# Designing an antibody Fv against a Romboutsia XRE-family helix-turn-helix domain

The target is the XRE-family helix-turn-helix domain of a DNA-binding transcriptional regulator from Romboutsia.

Target sequence: MTKELRKLRTDFDYTQSDLAELLGLKQTSSYSRKENGKVAFSIEEVKKLKQIFKLSTEDVVKIFLN

Starting Fv: VH: QVQLVESGGGVVQPGRSLRLSCAASGFTSSLPFMHWVRQAPGKGLEWVALIVIIGGKTYYSDSVKGRFTISRDNSKNTLYLQLKSLRPDDTAVYYCVGEDMIPGLNALVHWGQGTLVTVSS VL: DIQMTQSPSSLSASIGDRVTITCRASRHIEDYLNWYQHKPGRAPKLLIYEASKLHAGVPSRFSGSGSGTDFTFTISSLQPEDFATYYCQQYDGHRLAFGGGTKVDIK

Predicted structure:
Amino acid sequence: MTKELRKLRTDFDYTQSDLAELLGLKQTSSYSRKENGKVAFSIEEVKKLKQIFKLSTEDVVKIFLN
Amino acid sequence: QVQLVESGGGVVQPGRSLRLSCAASGFTSSLPFMHWVRQAPGKGLEWVALIVIIGGKTYYSDSVKGRFTISRDNSKNTLYLQLKSLRPDDTAVYYCVGEDMIPGLNALVHWGQGTLVTVSS
Amino acid sequence: DIQMTQSPSSLSASIGDRVTITCRASRHIEDYLNWYQHKPGRAPKLLIYEASKLHAGVPSRFSGSGSGTDFTFTISSLQPEDFATYYCQQYDGHRLAFGGGTKVDIK
């Protein structure tokens, strides 16, 4: 999950701050902890990440349920 | 309010190239994806290409991959579609389209008026 | 690529009729499906997103339902301004696909 998310974010040229804003998180550190696997993403946050990165349902299973 | 205006359509011979432009105005920084969608005469809508605005990552339908290039001028709020190796079945109205990213919405909301490309001998 | 099979391809209806259009995806796409209205000489207009959610400003006579592979779009009481072509569109991933369209004509 962590490696795949970091690759996706950098491929899209998003900063962690960009993703914190897109997910409605008040602080970039809140996103950073989730990306690094310290805190789980909510179901709603995973749905938003699917939209943000244009992920298929199969991609979401591979990245977040593995 | 977002406004999208396409230009560059015309009549061209098969095998030739054409570049379409889309001028965007009324734009907030919240349109992360831009698309081209086309409609051939008497046919339905067909998705053509997508660009991620920030990083420039691109995706293409199989029907145009390798022949068409979507791009953006970072300084001008202008989207392009370069059409190469044109075929008669590329004849269509081409729409520039903005995808809105409001939570729970991932849809093609902002459409231009379209520009006609006719490929014929 | 996902194939989107939309039916019927055309229909004739009278003002006040209930109109039903279906769309089938070649694989499961959950609820990642939109419905658009397209009138000649105008840009397509989003009506329904996430299979069943009404876009802002769209009249409540329009509705959508379904998930997985089978989806339905309904106009509960057809109005004069509803004569148009309607499209479903899937967005599961970066490859978008439209259905073939349904032309709704006056009877």
């Amino acid at each position: 999950m962590t490696k795949e998310l970091r690759k996706l974010r950098t491929d899209f040229d998003y900063t962690q701050s960009d993703l914190a804003e897109l997910l409605g998180l008040k602080q970039t550190s809140s996103y950073s902890r989730k990306e690094n696997g310290k805190v789980a993403f909510s179901i709603e946050e995973v749905k938003k990440l699917k939209q943000i990165f244009k992920l298929s349902t199969e991609d979401v299973v591979k990245i977040f349920l593995n | 309010q977002v406004q999208l205006v396409e230009s560059g359509g015309g009549v061209v011979q098969p095998g030739r190239s054409l570049r379409l432009s889309c001028a965007a105005s009324g734009f907030t920084s919240s349109l992360p994806f831009m698309h081209w969608v086309r409609q051939a005469p008497g046919k339905g809508l067909e998705w053509v290409a997508l660009i991620v605005i920030i990083g420039g990552k691109t995706y293409y339908s199989d029907s145009v991959k390798g022949r068409f290039t979507i791009s953006r001028d970072n300084s001008k709020n202008t989207l392009y579609l370069q059409l190469k190796s044109l075929r008669p079945d590329d004849t269509a109205v081409y729409y520039c389209v903005g995808e809105d990213m409001i939570p729970g919405l991932n849809a093609l909301v902002h459409w231009g008026q379209g520009t006609l490309v006719t490929v014929s001998s | 690529d996902i194939q989107m099979t939309q039916s019927p391809s055309s229909l004739s209806a009278s003002i006040g009729d209930r109109v039903t259009i279906t769309c089938r995806a070649s694989r499961h796409i959950e609820d990642y499906l939109n419905w658009y209205q397209h009138k000649p000489g105008r840009a397509p207009k989003l009506l329904i997103y996430e299979a069943s959610k009404l876009h802002a400003g769209v009249p409540s006579r329009f509705s959508g339902s379904g998930s997985g592979t089978d989806f339905t779009f309904t106009i509960s009481s057809l109005q004069p301004e509803d004569f148009a072509t309607y499209y479903c569109q899937q967005y599961d991933g970066h490859r978008l696909a439209f259905g073939g369209g349904t032309k709704v004509d006056i009877k």

The site spans helices and loops, mainly around target D11–L22 and K48–T57. Binder residues always carry VH or VL here, and all others belong to the target. Numbering is sequential along each chain, not an antibody scheme.

All structures and outcomes come from evaluating modelled interfaces, and none is measured. Each mutant is built on the best design so far, called the template.

## 1. VH I54→K + VL Y32→D

VH I54 rests against target D13 and Y14, and VL Y32 against target K50. Predicted binding is much stronger, and this mutant becomes the template.

VH K54 keeps those neighbours, hydrogen-bonds to the D13 backbone and forms a salt bridge with D18, while VL D32 pairs with K50. Nearby, VH G55 gains a backbone hydrogen bond with F12, and VH K57 a salt bridge with D11. Charge complementarity probably explains the gain, though neither substitution is tested alone.

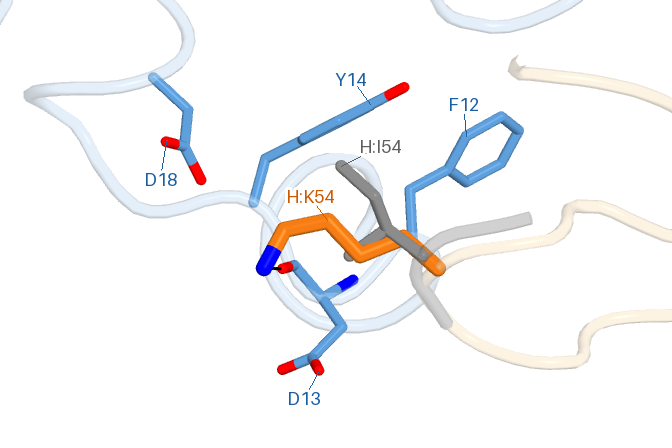
VH I54→K beside target F12, D13, Y14 and D18, with the old side chain gray, the new one orange and target residues blue. In every panel, a dashed line is a polar contact in that particular model; the text follows the consensus of the predictions, so the two can differ.

## 2. VH V52→L + VL E30→S

VH V52 sits against target F12, while VL E30 only grazes T57. The predicted effect is negative, so the template stays.

Both contacts persist, but VH G55 loses its backbone bond with F12. The longer leucine may nudge CDR-H2 out of position.

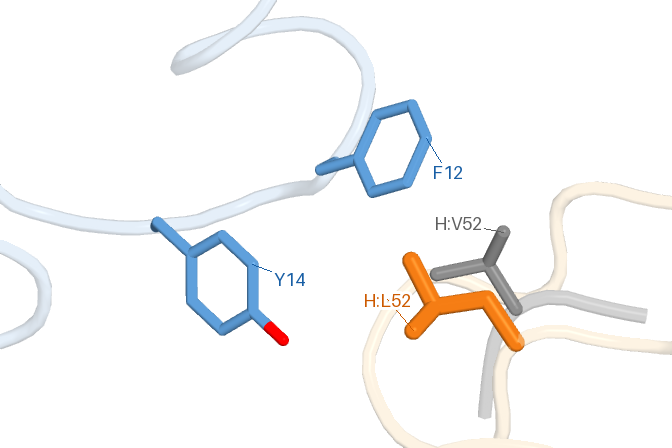
VH V52→L with target F12 and Y14.

## 3. VH Y59→G + VH N106→H

VH Y59 brushes target F12, and VH N106 lies against Q51. By the model, this mutant is far less likely to bind.

Histidine still meets Q51, but glycine has no lasting contact. The VH K57 salt bridge and a backbone bond from VH L105 to Q51 disappear. Removing the tyrosine may loosen CDR-H2, or histidine may disturb CDR-H3.

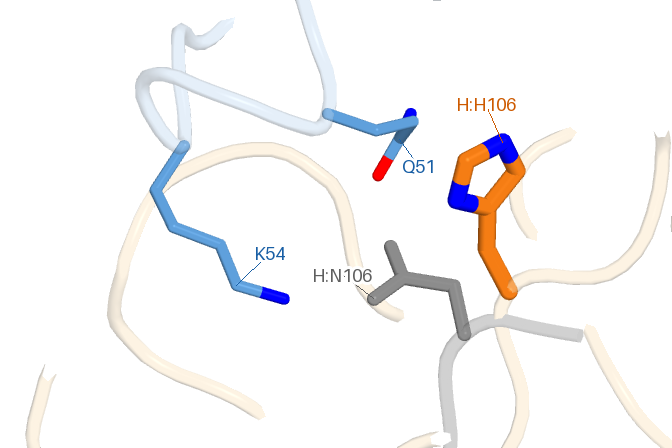
VH N106→H near target Q51 and K54.

## 4. VL E30→R + VL G93→E

VL E30 lightly touches target T57, and VL G93 shares a backbone hydrogen bond with L55. The pair is predicted to diminish binding.

Arginine contacts T57 but approaches target K47, a likely source of repulsion. Glutamate leans on S56 without the L55 bond, and the backbone bonds from VH G55 and VH L105 also go.

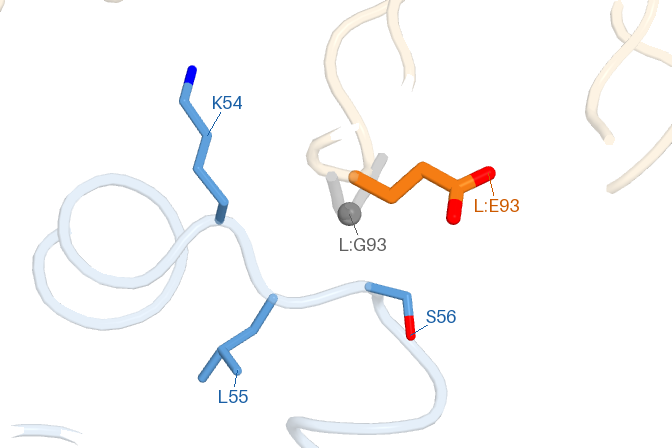
VL G93→E alongside target K54, L55 and S56.

## 5. VH L50→F + VH G55→W

VH L50 contacts target K54, and VH G55 bonds backbone to backbone with F12. Predicted binding is far weaker.

The model cannot place this mutant reliably, so there are no new contacts to interpret. Plausibly, one or both aromatic rings are too bulky for CDR-H2 to approach closely.

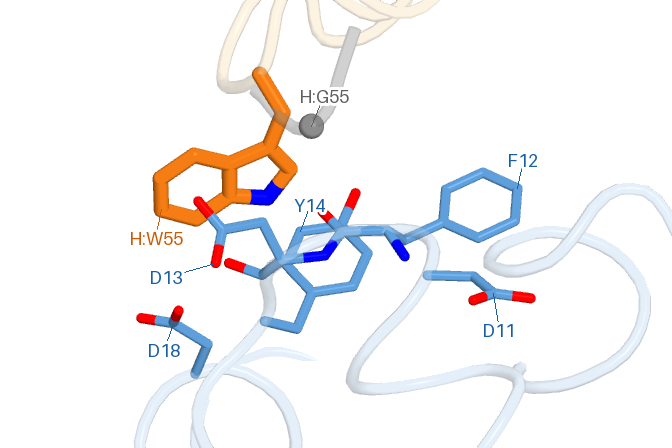
VH G55→W with target D11, F12, D13, Y14 and D18.

## 6. VH K57→V + VH N106→P

VH K57 forms a salt bridge with target D11 and touches F12, while VH N106 meets Q51. These substitutions are predicted to stabilize the complex, and both enter the template.

Valine lies against D11 and F12, so the salt bridge appears dispensable. Proline keeps the Q51 contact, and the backbone bond to Q51 moves from VH L105 to VH G104. Compact nonpolar packing or a stiffer CDR-H3 could be responsible.

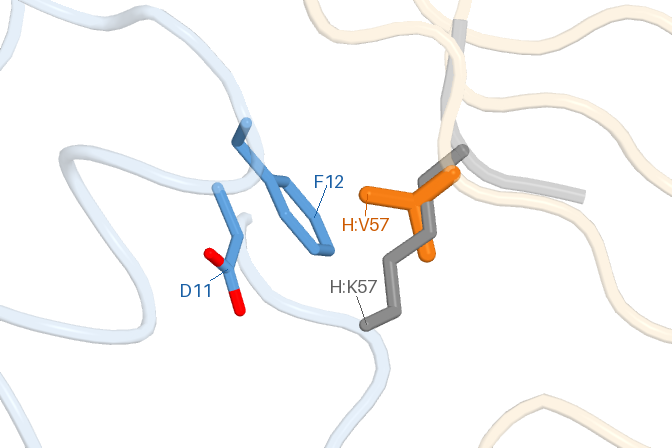
VH K57→V next to target D11 and F12.

## 7. VH F33→R + VL D92→G

VH F33 touches target F12 and K54. VL D92 pairs with K50, contacts S56 and hydrogen-bonds to the side chain and backbone of T57. The predicted effect is strongly negative.

No dependable binding orientation emerges. Glycine cannot supply the aspartate's polar network, and arginine would put a positive charge near target K54, so either might be to blame.

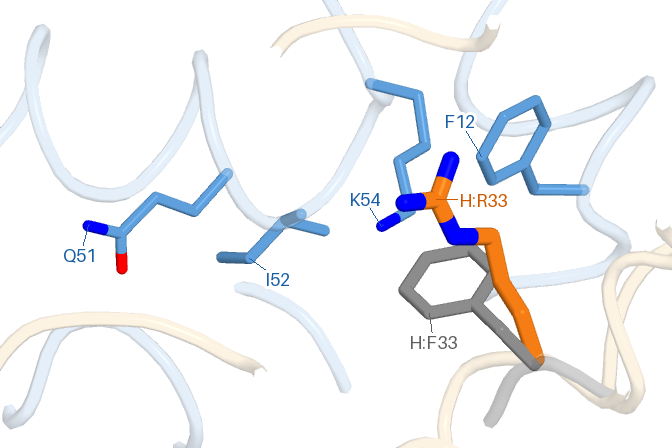
VH F33→R laid onto the earlier design's pose, with target F12, Q51, I52 and K54.

## 8. VH V52→L + VL E30→S

This pair returns on the updated template, where VH V52 contacts target F12 and VL E30 rests on T57. This time predicted binding is much weaker.

Leucine reaches both F12 and Y14, but VH K54 lets go of D13 and VH L50 leaves target K54. Serine loses T57. As in mutant 2, extra bulk seems to displace neighbouring CDR-H2 contacts, though the substitutions remain unseparated.

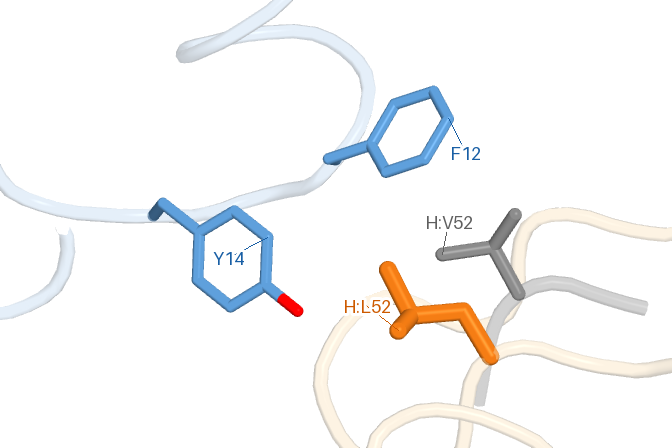
VH V52→L beside target F12 and Y14.

## 9. VH F33→L + VL G93→Y

VH F33 lies against target F12 and K54, while VL G93 skims K50 and K54–S56. The mutant is predicted to destabilize the complex considerably.

Leucine only grazes Y14 and K54, and tyrosine takes over the S56 contact from VL D92. VH L31 gains contacts with Y14, D18 and L22 as VH L50 and VH G104 lose theirs, suggesting that the Fv shifts into a poorer fit.

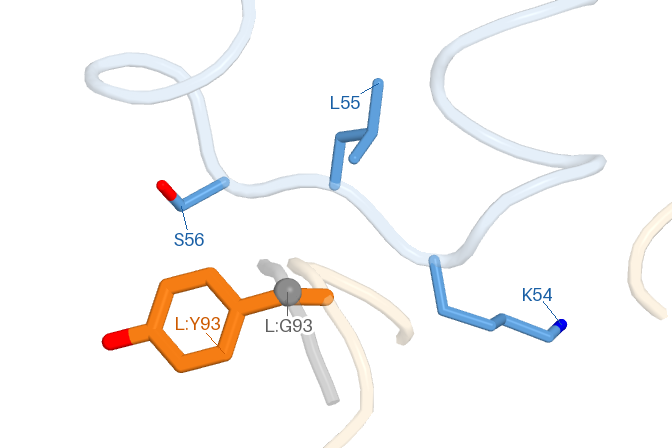
VL G93→Y with target K54, L55 and S56.

## 10. VH Y59→L + VL D92→F

VH Y59 has a glancing contact with target F12, and VL D92 engages K50, S56 and T57. The model makes this mutant much less likely to bind.

Its placement is uncertain. Losing the aspartate's charge and hydrogen bonds is a plausible cause shared with mutant 7, although mutant 3 also replaces VH Y59 and fares badly.

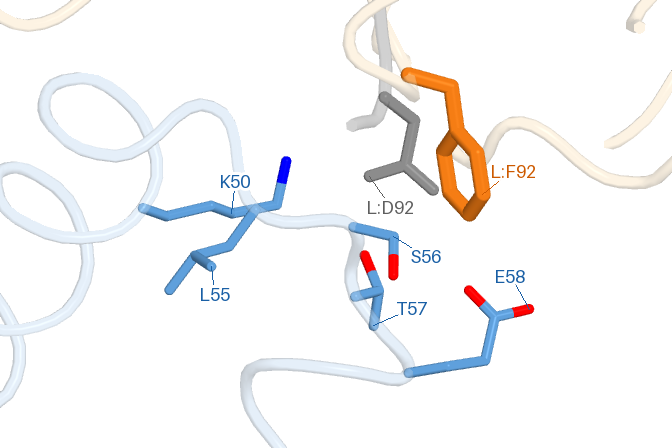
VL D92→F among target K50, L55, S56, T57 and E58.

## 11. VH E99→Y + VH G104→A

VH E99 forms a salt bridge with target K54, and the VH G104 backbone bonds to Q51. Predicted binding is weaker.

Tyrosine touches and hydrogen-bonds to target K54, which probably does not make up for the lost charge pairing. Alanine loses the Q51 bond, and VH L50 no longer reaches target K54.

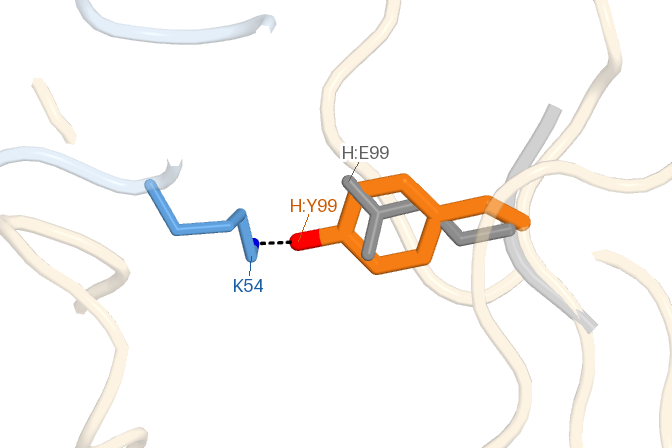
VH E99→Y facing target K54.

## 12. VL G93→Y + VL H94→R

VL G93 lightly contacts target K50 and K54–S56, and VL H94 just reaches K54. Together the substitutions are predicted to diminish binding sharply.

Tyrosine rests on S56, arginine bonds to the backbone of target F53 and K54, and VL R27 pairs with E58. These added contacts do not explain the result. Every mutant replacing VL G93 fares worse, hinting that the loop needs glycine's small size or flexibility.

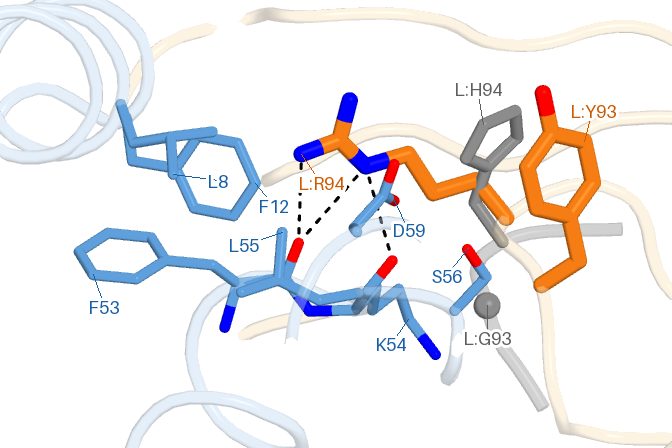
VL G93→Y + VL H94→R near target F53, K54, L55 and S56.

## 13. VH G104→K + VL H94→P

VH G104 makes a backbone bond to target Q51, and VL H94 scarcely contacts K54. The predicted effect is positive, and the template takes both substitutions.

Proline settles against target K54, while lysine has no persistent partner. Q51 now hydrogen-bonds with VL D32 and touches VL Y91. Proline may hold CDR-L3 in a useful shape, but the contacts show no direct role for the lysine.

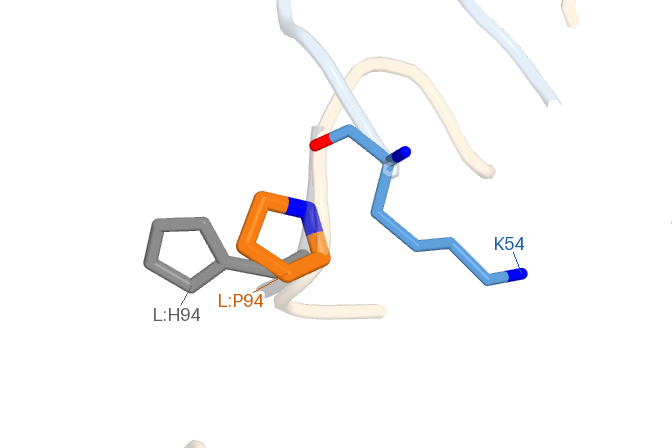
VL H94→P beside target K54.

## 14. VH G56→A + VH M101→L

Neither VH G56 nor VH M101 consistently touches the target in this template. The mutant is less likely to bind, by the model.

Leucine gains contacts with Q51 and I52, and alanine makes none, which leaves the decline unexplained. One possibility is that the CDR-H2 turn prefers glycine.

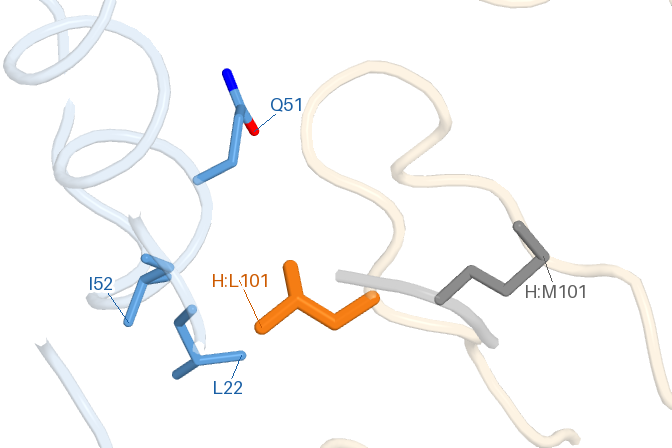
VH M101→L with target L22, Q51 and I52.

## 15. VH V57→T + VH P103→I

VH V57 lies against target D11 and F12, and VH P103 against K48 and I52. The pair is predicted to destabilize the complex.

Threonine loses F12 and only brushes D11, while isoleucine keeps I52 but trades K48 for L22. The cost may come from reduced nonpolar cover on F12 or from losing proline's rigidity.

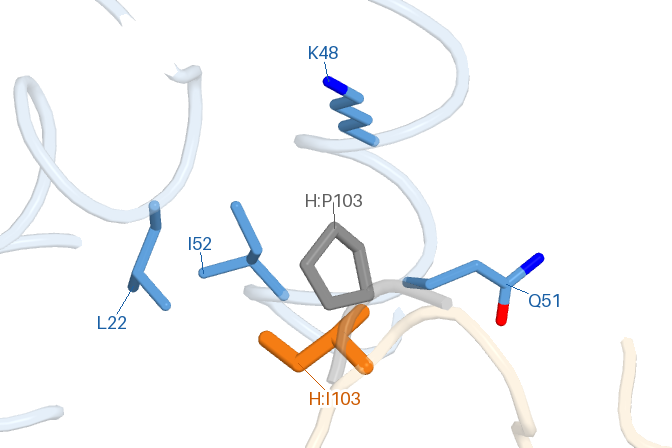
VH P103→I near target L22, K48, Q51 and I52.

## 16. VH V52→T + VH L105→V

VH V52 contacts target F12, and VH L105 has no stable target partner. Predicted binding is far weaker, leaving the template unchanged.

Threonine still meets F12, and valine stays out of contact. However, VH L50 loses target K54, VH K54 loses Y14, and VH G55 loses its backbone bond with F12. Taken with the leucine mutants, this suggests VH position 52 needs to be both compact and nonpolar.

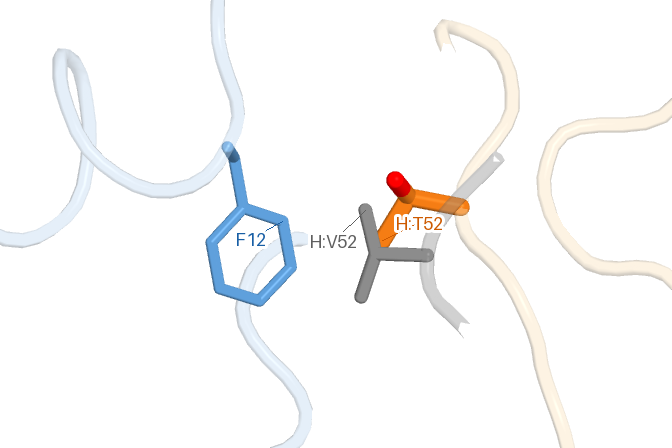
VH V52→T against target F12.

## The resulting design and what the target wants

The best design is mutant 13, carrying VH I54→K + VH K57→V + VH G104→K + VH N106→P + VL Y32→D + VL H94→P. Its predicted binding is much stronger than that of the starting Fv, and its interface is modelled with confidence.

Final Fv: VH: QVQLVESGGGVVQPGRSLRLSCAASGFTSSLPFMHWVRQAPGKGLEWVALIVIKGGVTYYSDSVKGRFTISRDNSKNTLYLQLKSLRPDDTAVYYCVGEDMIPKLPALVHWGQGTLVTVSS VL: DIQMTQSPSSLSASIGDRVTITCRASRHIEDDLNWYQHKPGRAPKLLIYEASKLHAGVPSRFSGSGSGTDFTFTISSLQPEDFATYYCQQYDGPRLAFGGGTKVDIK

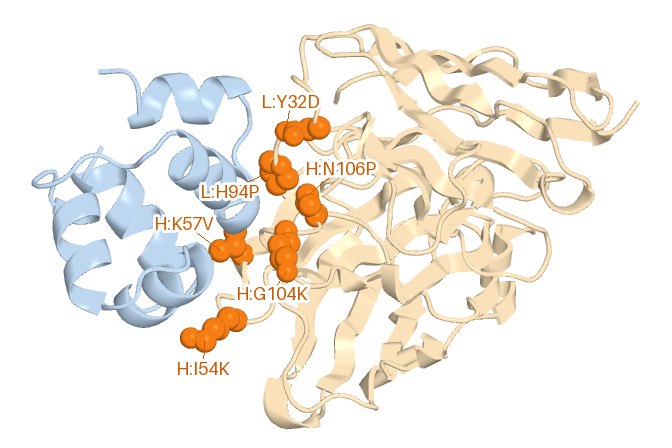
The final complex, with the target pale blue, the binder pale orange and side chains that differ from the start as orange spheres.

Because all substitutions come in pairs, preferences at single positions are inferences. The predictions favor matched charges: VH K54 for target D18, VH E99 for target K54, and VL D32 and VL D92 for target K50, with VL D92 also hydrogen-bonding to T57. Around target F12, they favor aromatic VH F33 and compact, nonpolar VH V52 and VH V57, with VH G55 allowing a close backbone approach. Prolines suit VH 103, VH 106 and VL 94, where the loops lie against the target's K48–K54 stretch.

By the same predictions, avoid extra bulk at VH 50, VH 52, VH 55 and VL 93, polar replacements for the valines beside F12, removal of the acids at VH 99 and VL 92, and positive charge near target K47.